# Redesigning a minibinder against a betaproteobacterial transcriptional repressor

An exposed strand poses a double chemical problem: a binder must satisfy its backbone hydrogen bonds while accommodating the alternating oily and polar side chains around them. The target, a transcriptional repressor from Betaproteobacteria, presents such a strand beside an extended loop. All structures and effects described here are computed predictions, with no binding experiment behind them.

Target sequence: MIANPDTAHSHPAAPDAPSARELITARGGRVTRTRVAVLDVLRSAPRPLNHDQIAAELEAAGEQHDRVTLYRALDWLVEQGIATRVAGSDRAWKFELVRDTGHRHAHFHCQRCGRVLCLDEVEPALAGALPAGFRLEQAELVLHGACADCTAPPPTP

Starting 67-residue minibinder: QNFAALIERIVVDITAELIYLYFREPVEVRPGELWAEARVRLSNGEVRRWRALAEASRGRLVVPRPQ

Predicted starting complex, target first:
Amino acid sequence: MIANPDTAHSHPAAPDAPSARELITARGGRVTRTRVAVLDVLRSAPRPLNHDQIAAELEAAGEQHDRVTLYRALDWLVEQGIATRVAGSDRAWKFELVRDTGHRHAHFHCQRCGRVLCLDEVEPALAGALPAGFRLEQAELVLHGACADCTAPPPTP
Amino acid sequence: QNFAALIERIVVDITAELIYLYFREPVEVRPGELWAEARVRLSNGEVRRWRALAEASRGRLVVPRPQ
Repeated sequence: MIANPDTAHSHPAAPDAPSARELITARGGRVTRTRVAVLDVLRSAPRPLNHDQIAAELEAAGEQHDRVTLYRALDWLVEQGIATRVAGSDRAWKFELVRDTGHRHAHFHCQRCGRVLCLDEVEPALAGALPAGFRLEQAELVLHGACADCTAPPPTP
Repeated sequence: QNFAALIERIVVDITAELIYLYFREPVEVRPGELWAEARVRLSNGEVRRWRALAEASRGRLVVPRPQ
């Protein structure tokens, strides 16, 4: 009985999503094998990984590396905003990609009571052109006004 | 007015640095009553931030960038 070898299937990124090389080049970085390999490991990971877990994934992928080069690649990815550090439950650093390139969130801040409301059902649409080779990494929109509980007329001085 | 409940659609124009608010119904907005702030980060590390007072009308509101 021969098993189907198609177990390494991954879903491709959207057609206009940048490759690892494009992300690194866009930040003015030198494309190195280790930077590409680490970024690809983080992209495929279902949750944040610590240093040892990243090293194991590199070995499983056949990528040679040393510890110093791995740490430098991670530090660079974090400095450039491509990855972020997350505190794990064991107080060791874990790493993940900054998610949702192009993700857009809107919040409403009440100026009277300070309440913050997430406008989950109103995703901001993007208009205008991005420069060639650039992607939107984060968009935050904050509306400021008064919430329903604070719509009474403001007191006069 | 519960402005949060009345917003139907938001459009952010990154190039022009404008914010369009579309309301489900006509909305009267007094000066200072509603304003918007956008922060956008691009893959090159550039951050753009702009703020504008919203002067709402039904359909389309153009929120100019601050001077």

Residues numbered above 100 belong to the target, and the rest to the binder. Initially, the binder's fourth strand pairs with the target strand from Glu137 to His144, while its first strand pairs with the loop at Ala125 and Ala127. Each mutant is compared with the working design, the best so far.

## Trp35Asn and Leu42Asn

Together, Trp35Asn and Leu42Asn are predicted to weaken binding. Trp35 lies against Gln111 and His144, and Leu42 against Phe134 and Leu136, at opposite ends of the fourth strand. The mutant has no reliable placement, perhaps because small polar amides cannot replace those hydrophobic surfaces.

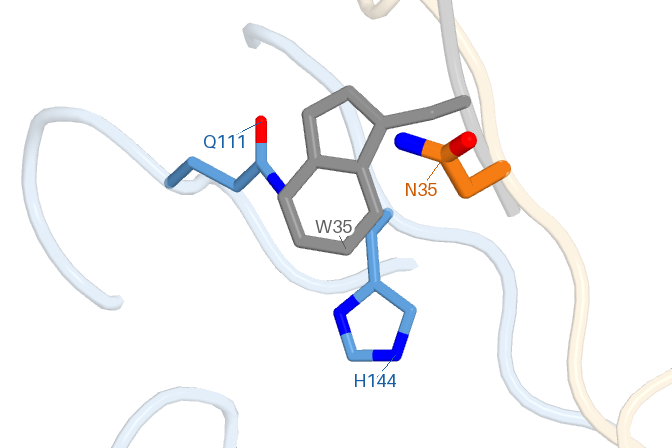
Trp35Asn near Gln111 and His144, with the old side chain gray, the new one orange and target residues blue. Here and below, any dashes link polar atoms that lie close in one sampled model; only those that persist from model to model count as bonds in the text.

## Val12Leu and Arg39Met

The pair Val12Leu and Arg39Met is predicted to strengthen binding. Leu12 keeps valine's backbone bonds and also reaches Pro124 and Leu126, plausibly burying more nonpolar surface. Met39 trades a salt bridge to Glu140 for packing against it. Both swaps enter the working design, their separate contributions unknown.

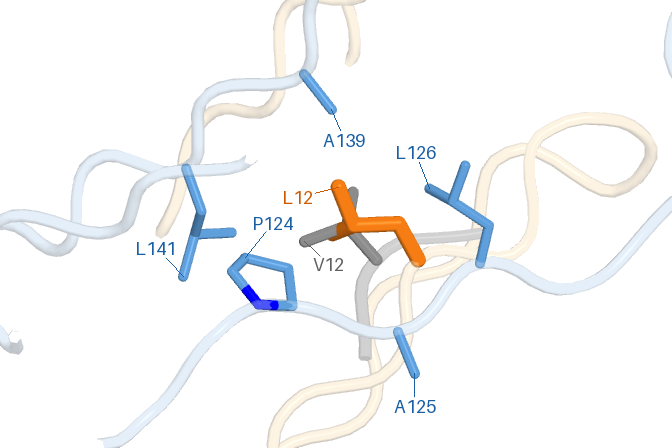
Val12Leu beside Pro124, Leu126 and Leu141.

## Ala38Ile and Leu42Pro

Combining Ala38Ile with Leu42Pro is predicted to impair binding severely. Position 38 only grazes the target with either side chain. Pro42 retains Phe134 but loses Pro131 and Leu136, and Met39 stops packing against Glu140. Proline, lacking a backbone NH, may also distort the strand.

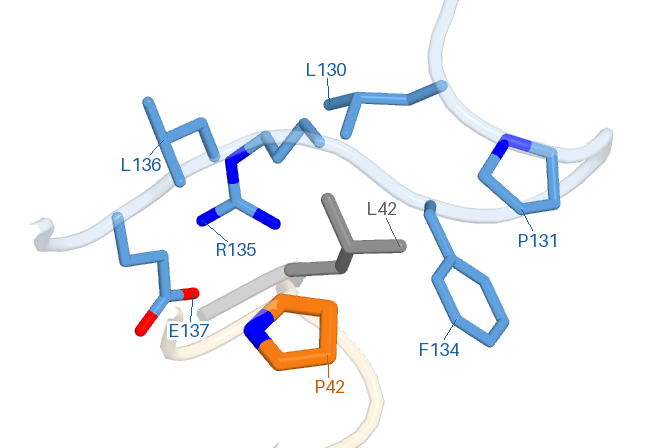
Leu42Pro among Pro131, Phe134 and Leu136.

## Ile7Leu and Glu37Asp

With Ile7Leu and Glu37Asp, the mutant is predicted to bind more strongly. Loop residue 7 keeps Val122 but releases Leu143, and the shorter Asp37 preserves the hydrogen bonds to Val142 and His144. Leu21 also leaves Leu143, while Leu34 meets it, Trp35 packs on Gln111 and Ala36 on Leu141. This suggests a closer seating of the fourth strand, and both swaps are retained.

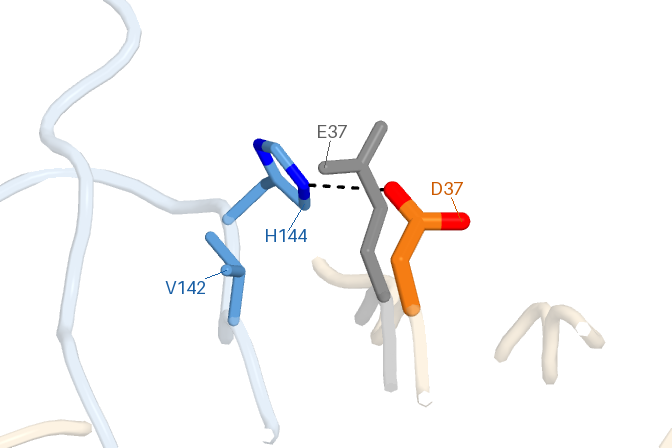
Glu37Asp next to Val142 and His144.

## Leu34His and Ser43Phe

Leu34His with Ser43Phe is predicted to weaken binding greatly, leaving the complex uncertain. Histidine is a more polar partner for Leu143 than leucine, and phenylalanine lacks the hydroxyl with which Ser43 bonds to the Arg135 backbone. Either loop change could be responsible.

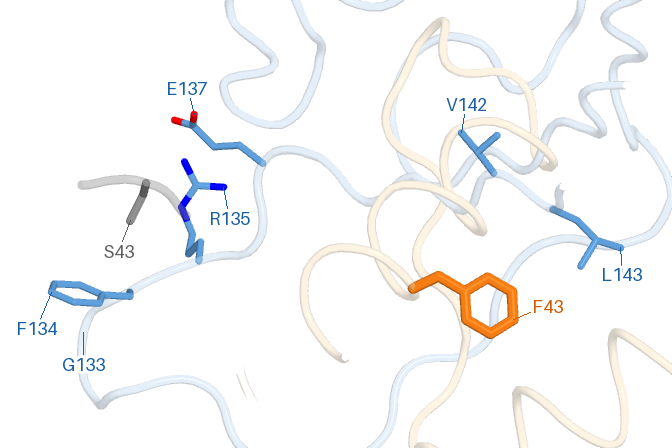
Ser43Phe near Arg135 and Glu137, superimposed on the earlier design's pose.

## Asp37Glu and Met39Arg

Asp37Glu and Met39Arg, which restore the original residues, are predicted to impair binding. Arg39 regains its salt bridge to Glu140, but Glu37 makes no side-chain bond to His144, and packing by Trp35, Ala36 and Leu42 diminishes. An exposed ion pair, competing with water, apparently does not compensate.

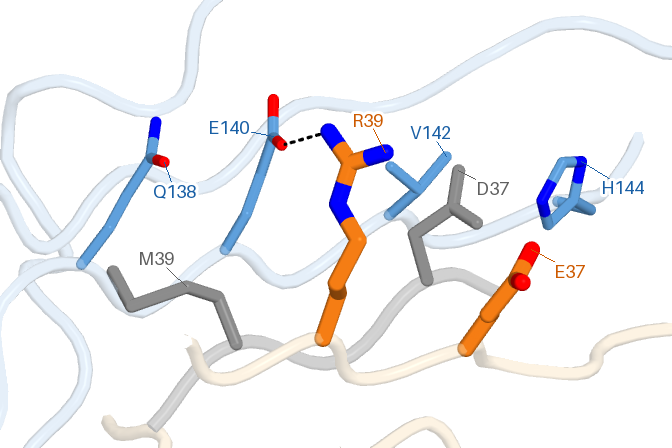
Asp37Glu and Met39Arg facing Gln138, Glu140, Val142 and His144.

## Leu12Glu and Asp13Glu

Introducing Leu12Glu and Asp13Glu is predicted to weaken binding sharply, and no dependable pose emerges. Leu12 nestles among Pro124, Leu126 and Leu141, where a carboxylate would probably be costly to bury. Lengthening Asp13, which rests on Ala127, may contribute too.

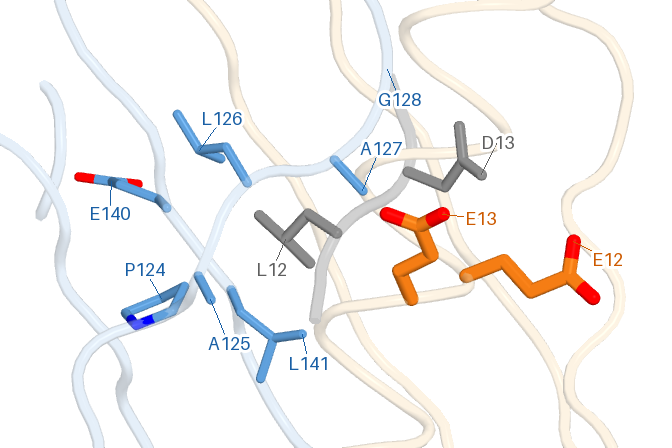
Leu12Glu and Asp13Glu near Pro124, Leu126 and Ala127, overlaid on the earlier pose.

## Trp35Tyr and Asn44Trp

The swaps Trp35Tyr and Asn44Trp are predicted to impair binding heavily. Tyrosine offers Gln111 and His144 a smaller ring, while tryptophan adds bulk where Asn44 touches Phe134. Without a trustworthy model of the complex, lost coverage and crowding both remain possible.

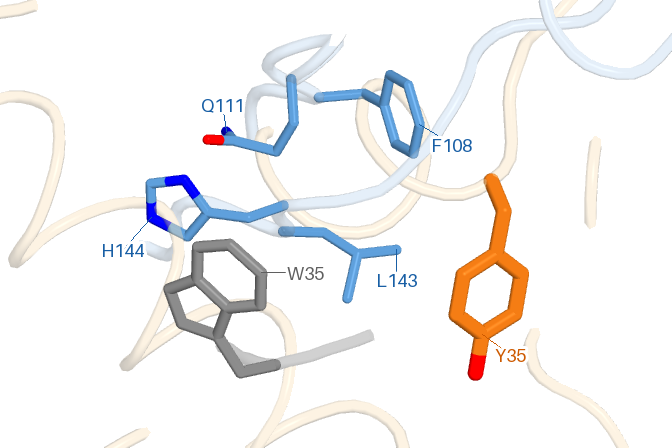
Trp35Tyr near Gln111 and His144, shown in the earlier pose.

## Phe3Met and Leu12Ile

Phe3Met plus Leu12Ile is predicted to weaken binding. Met3 gives up a marginal contact with Phe108 and Ala146. Ile12, branched nearer the backbone, holds Pro124 and Leu126 but no longer reaches Leu141. Although Leu21 recovers Leu143, Leu34 and Ala36 lose their packing, suggesting a looser fit.

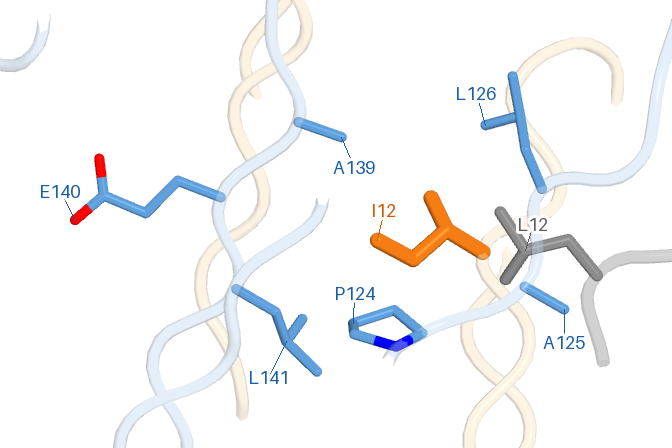
Leu12Ile beside Pro124, Leu126 and Leu141.

## Leu34Asp and Ala36Val

Pairing Leu34Asp with Ala36Val is predicted to impair binding substantially, with the binder's position left unresolved. Aspartate would put charge against Leu143, and valine may be too wide where the Ala36 methyl meets Leu141.

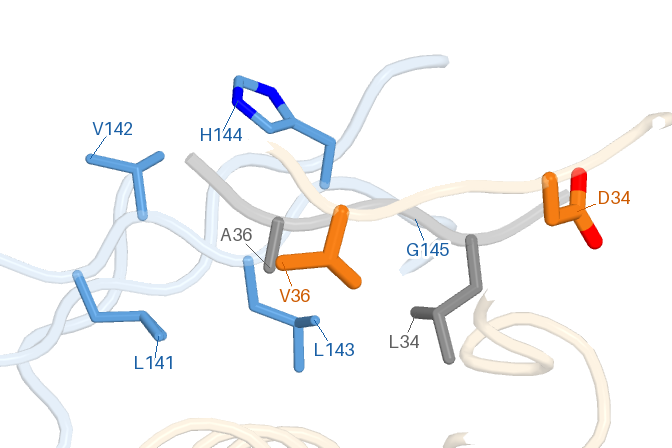
Leu34Asp and Ala36Val near Leu141 and Leu143, mapped onto the earlier pose.

## Val11Phe and Asp13Thr

The mutant carrying Val11Phe and Asp13Thr is predicted to bind far more weakly, and cannot be placed with confidence. In the working design, Val11 merely brushes Ala125 and Ala127, and Asp13 leans on Ala127. These modest contacts do not explain so large an effect.

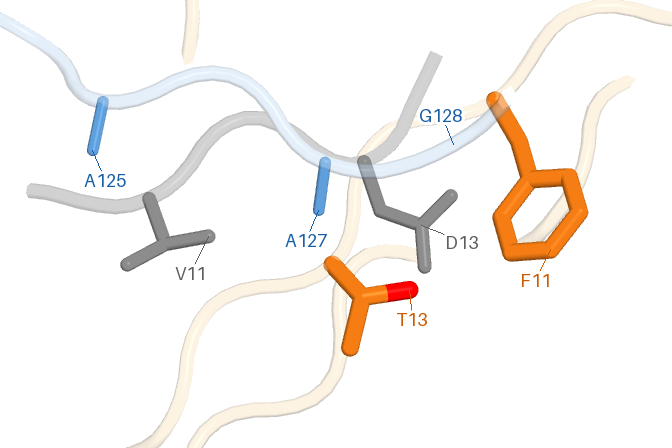
Val11Phe and Asp13Thr near Ala125 and Ala127, superimposed on the earlier pose.

## Glu8Ala and Asp13Glu

Glu8Ala alongside Asp13Glu is predicted to weaken binding markedly, again without a settled pose. Glu8 hardly reaches Val122, and the swap at 13 preserves charge. The recurrence of Asp13Glu raises suspicion about side-chain length, although it is never tested alone.

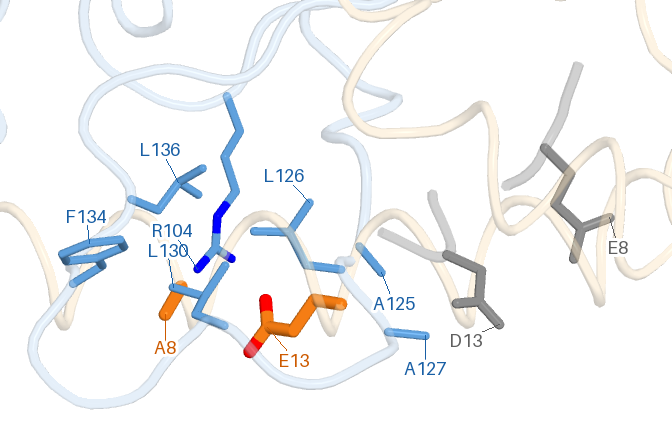
Asp13Glu and Glu8Ala with Ala125, Leu126 and Ala127, overlaid on the earlier pose.

## Gln1Val and Ile10Met

Jointly, Gln1Val and Ile10Met are predicted to impair binding. The terminal residue still only skims Ala146 and Thr151. Met10 keeps Val122, Pro124 and Leu141 and adds Ala106, while Val11 gains Ala125. Contacts therefore do not account for the decline, though flexible methionine may support the strand less well than a β-branched residue.

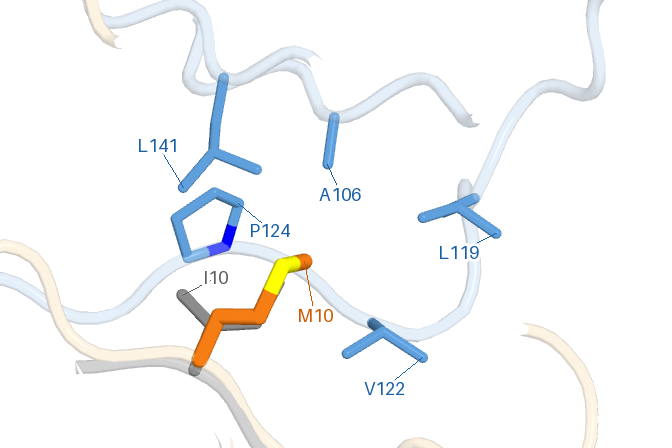
Ile10Met among Ala106, Val122, Pro124 and Leu141.

## Asp37Leu and Arg41Leu

Asp37Leu and Arg41Leu are predicted to weaken binding drastically, and no convincing complex forms. The swaps remove side-chain hydrogen bonds to His144 and Gln138, respectively. This face of the target strand is largely polar, so leucines probably leave its groups without partners.

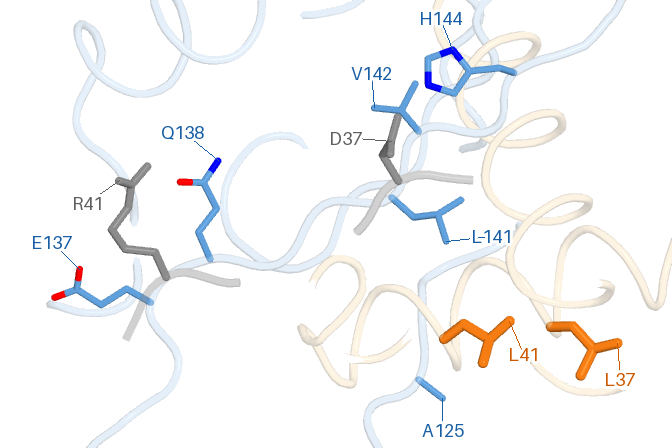
Asp37Leu and Arg41Leu opposite Glu137, Gln138 and His144, shown in the earlier pose.

## Asn2Gln and Ala36Lys

Making Asn2Gln and Ala36Lys is predicted to impair binding profoundly, leaving the pose in doubt. Glutamine is a mild change beside Ala148. Lysine seems the likelier cause, bringing length and charge to the spot where alanine meets Leu141.

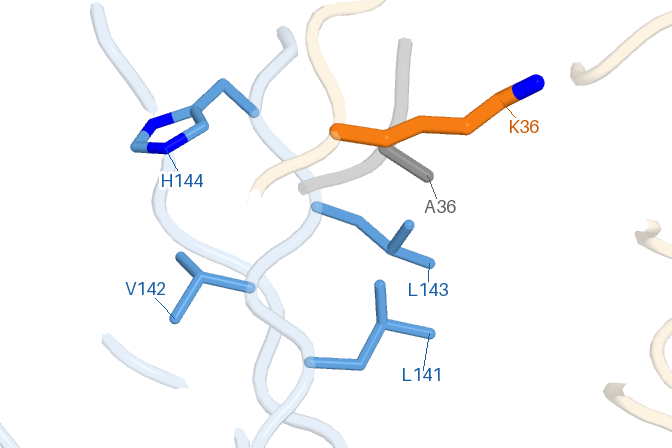
Ala36Lys near Leu141 and Leu143.

## Ile10Val and Pro64Leu

Ile10Val combined with Pro64Leu is predicted to improve binding. Val10 keeps isoleucine's contacts and β-branching, while position 64 has no persistent target contact either way. Val11 gains Ala127, Ala36 gains Leu143 and Leu42 gains Leu130; Leu12 releases Leu126, and Ile14 and Thr15 lose hydrogen bonds to the target loop. The smaller valine may let the interface resettle, but Leu64 could act through the binder's fold. Both swaps join the working design.

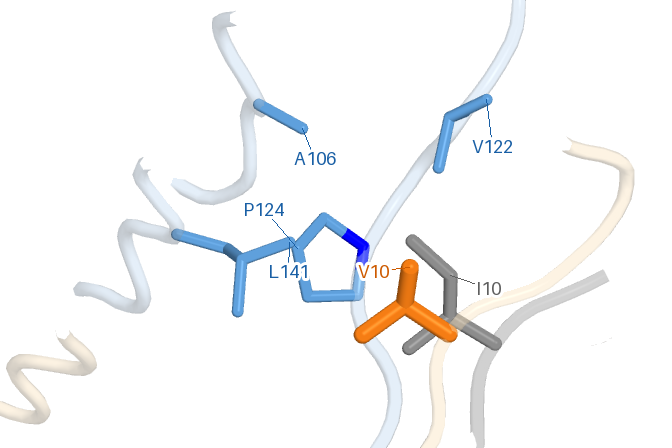
Ile10Val beside Val122, Pro124 and Leu141.

## Asp13Glu and Val40Ala

Asp13Glu with Val40Ala is predicted to weaken binding considerably, giving no credible arrangement. Alanine would withdraw nonpolar surface that Val40 presents to Leu126, but the accompanying change beside Ala127 prevents a clean attribution.

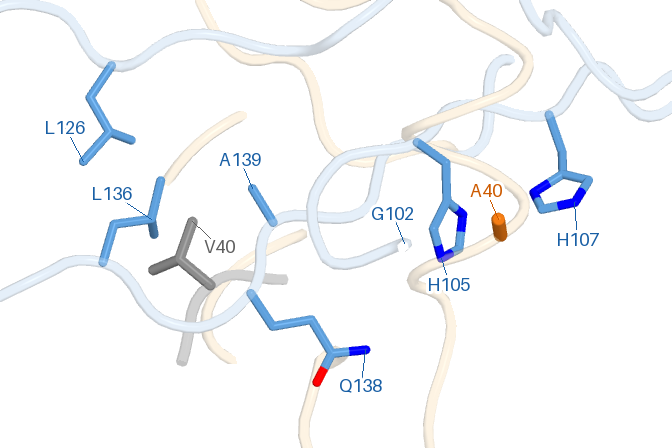
Val40Ala near Leu126 and Leu136, mapped onto the earlier pose.

## The resulting design and what the target asks of a binder

The best design carries Ile7Leu, Ile10Val, Val12Leu, Glu37Asp, Arg39Met and Pro64Leu. Its interface is modelled with confidence, and it is predicted to bind far more strongly than the starting design.

Final sequence: QNFAALLERVVLDITAELIYLYFREPVEVRPGELWADAMVRLSNGEVRRWRALAEASRGRLVVLRPQ

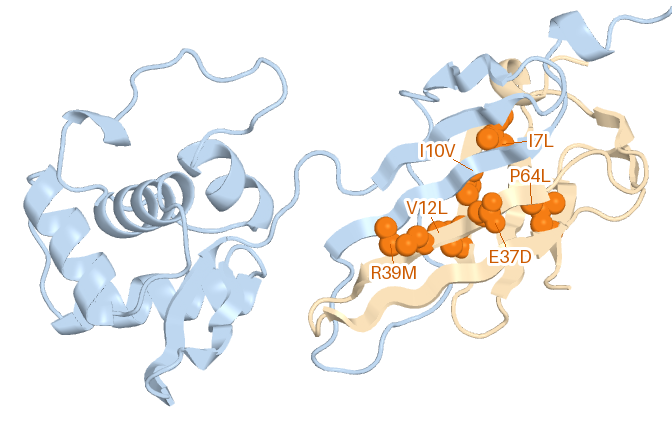
The final complex, with the target pale blue, the binder pale orange and side chains that differ from the start as orange spheres.

The predictions favor backbone pairing with both the target strand and its loop, enclosing fitted hydrophobic side chains. Leu7, Val10 and Leu12 cover Val122, Pro124 and Leu141; Leu34 and a small Ala36 meet Leu143; Val40 touches Leu126; and Leu42 covers Leu130, Phe134 and Leu136. Along the polar face, they favor a broad Trp35 against Gln111 and His144, hydrogen bonding from Asp37, Arg41 and Ser43, and methionine packing at 39.

Because swaps come in pairs, the preferences at individual positions are inferences. The predictions disfavor polar or charged residues at 12, 34 and 42, proline at 42, extra bulk at 36, and hydrophobic replacements for the hydrogen-bonding side chains. They also favor keeping Asp13, since every mutant that alters it loses a reliable pose.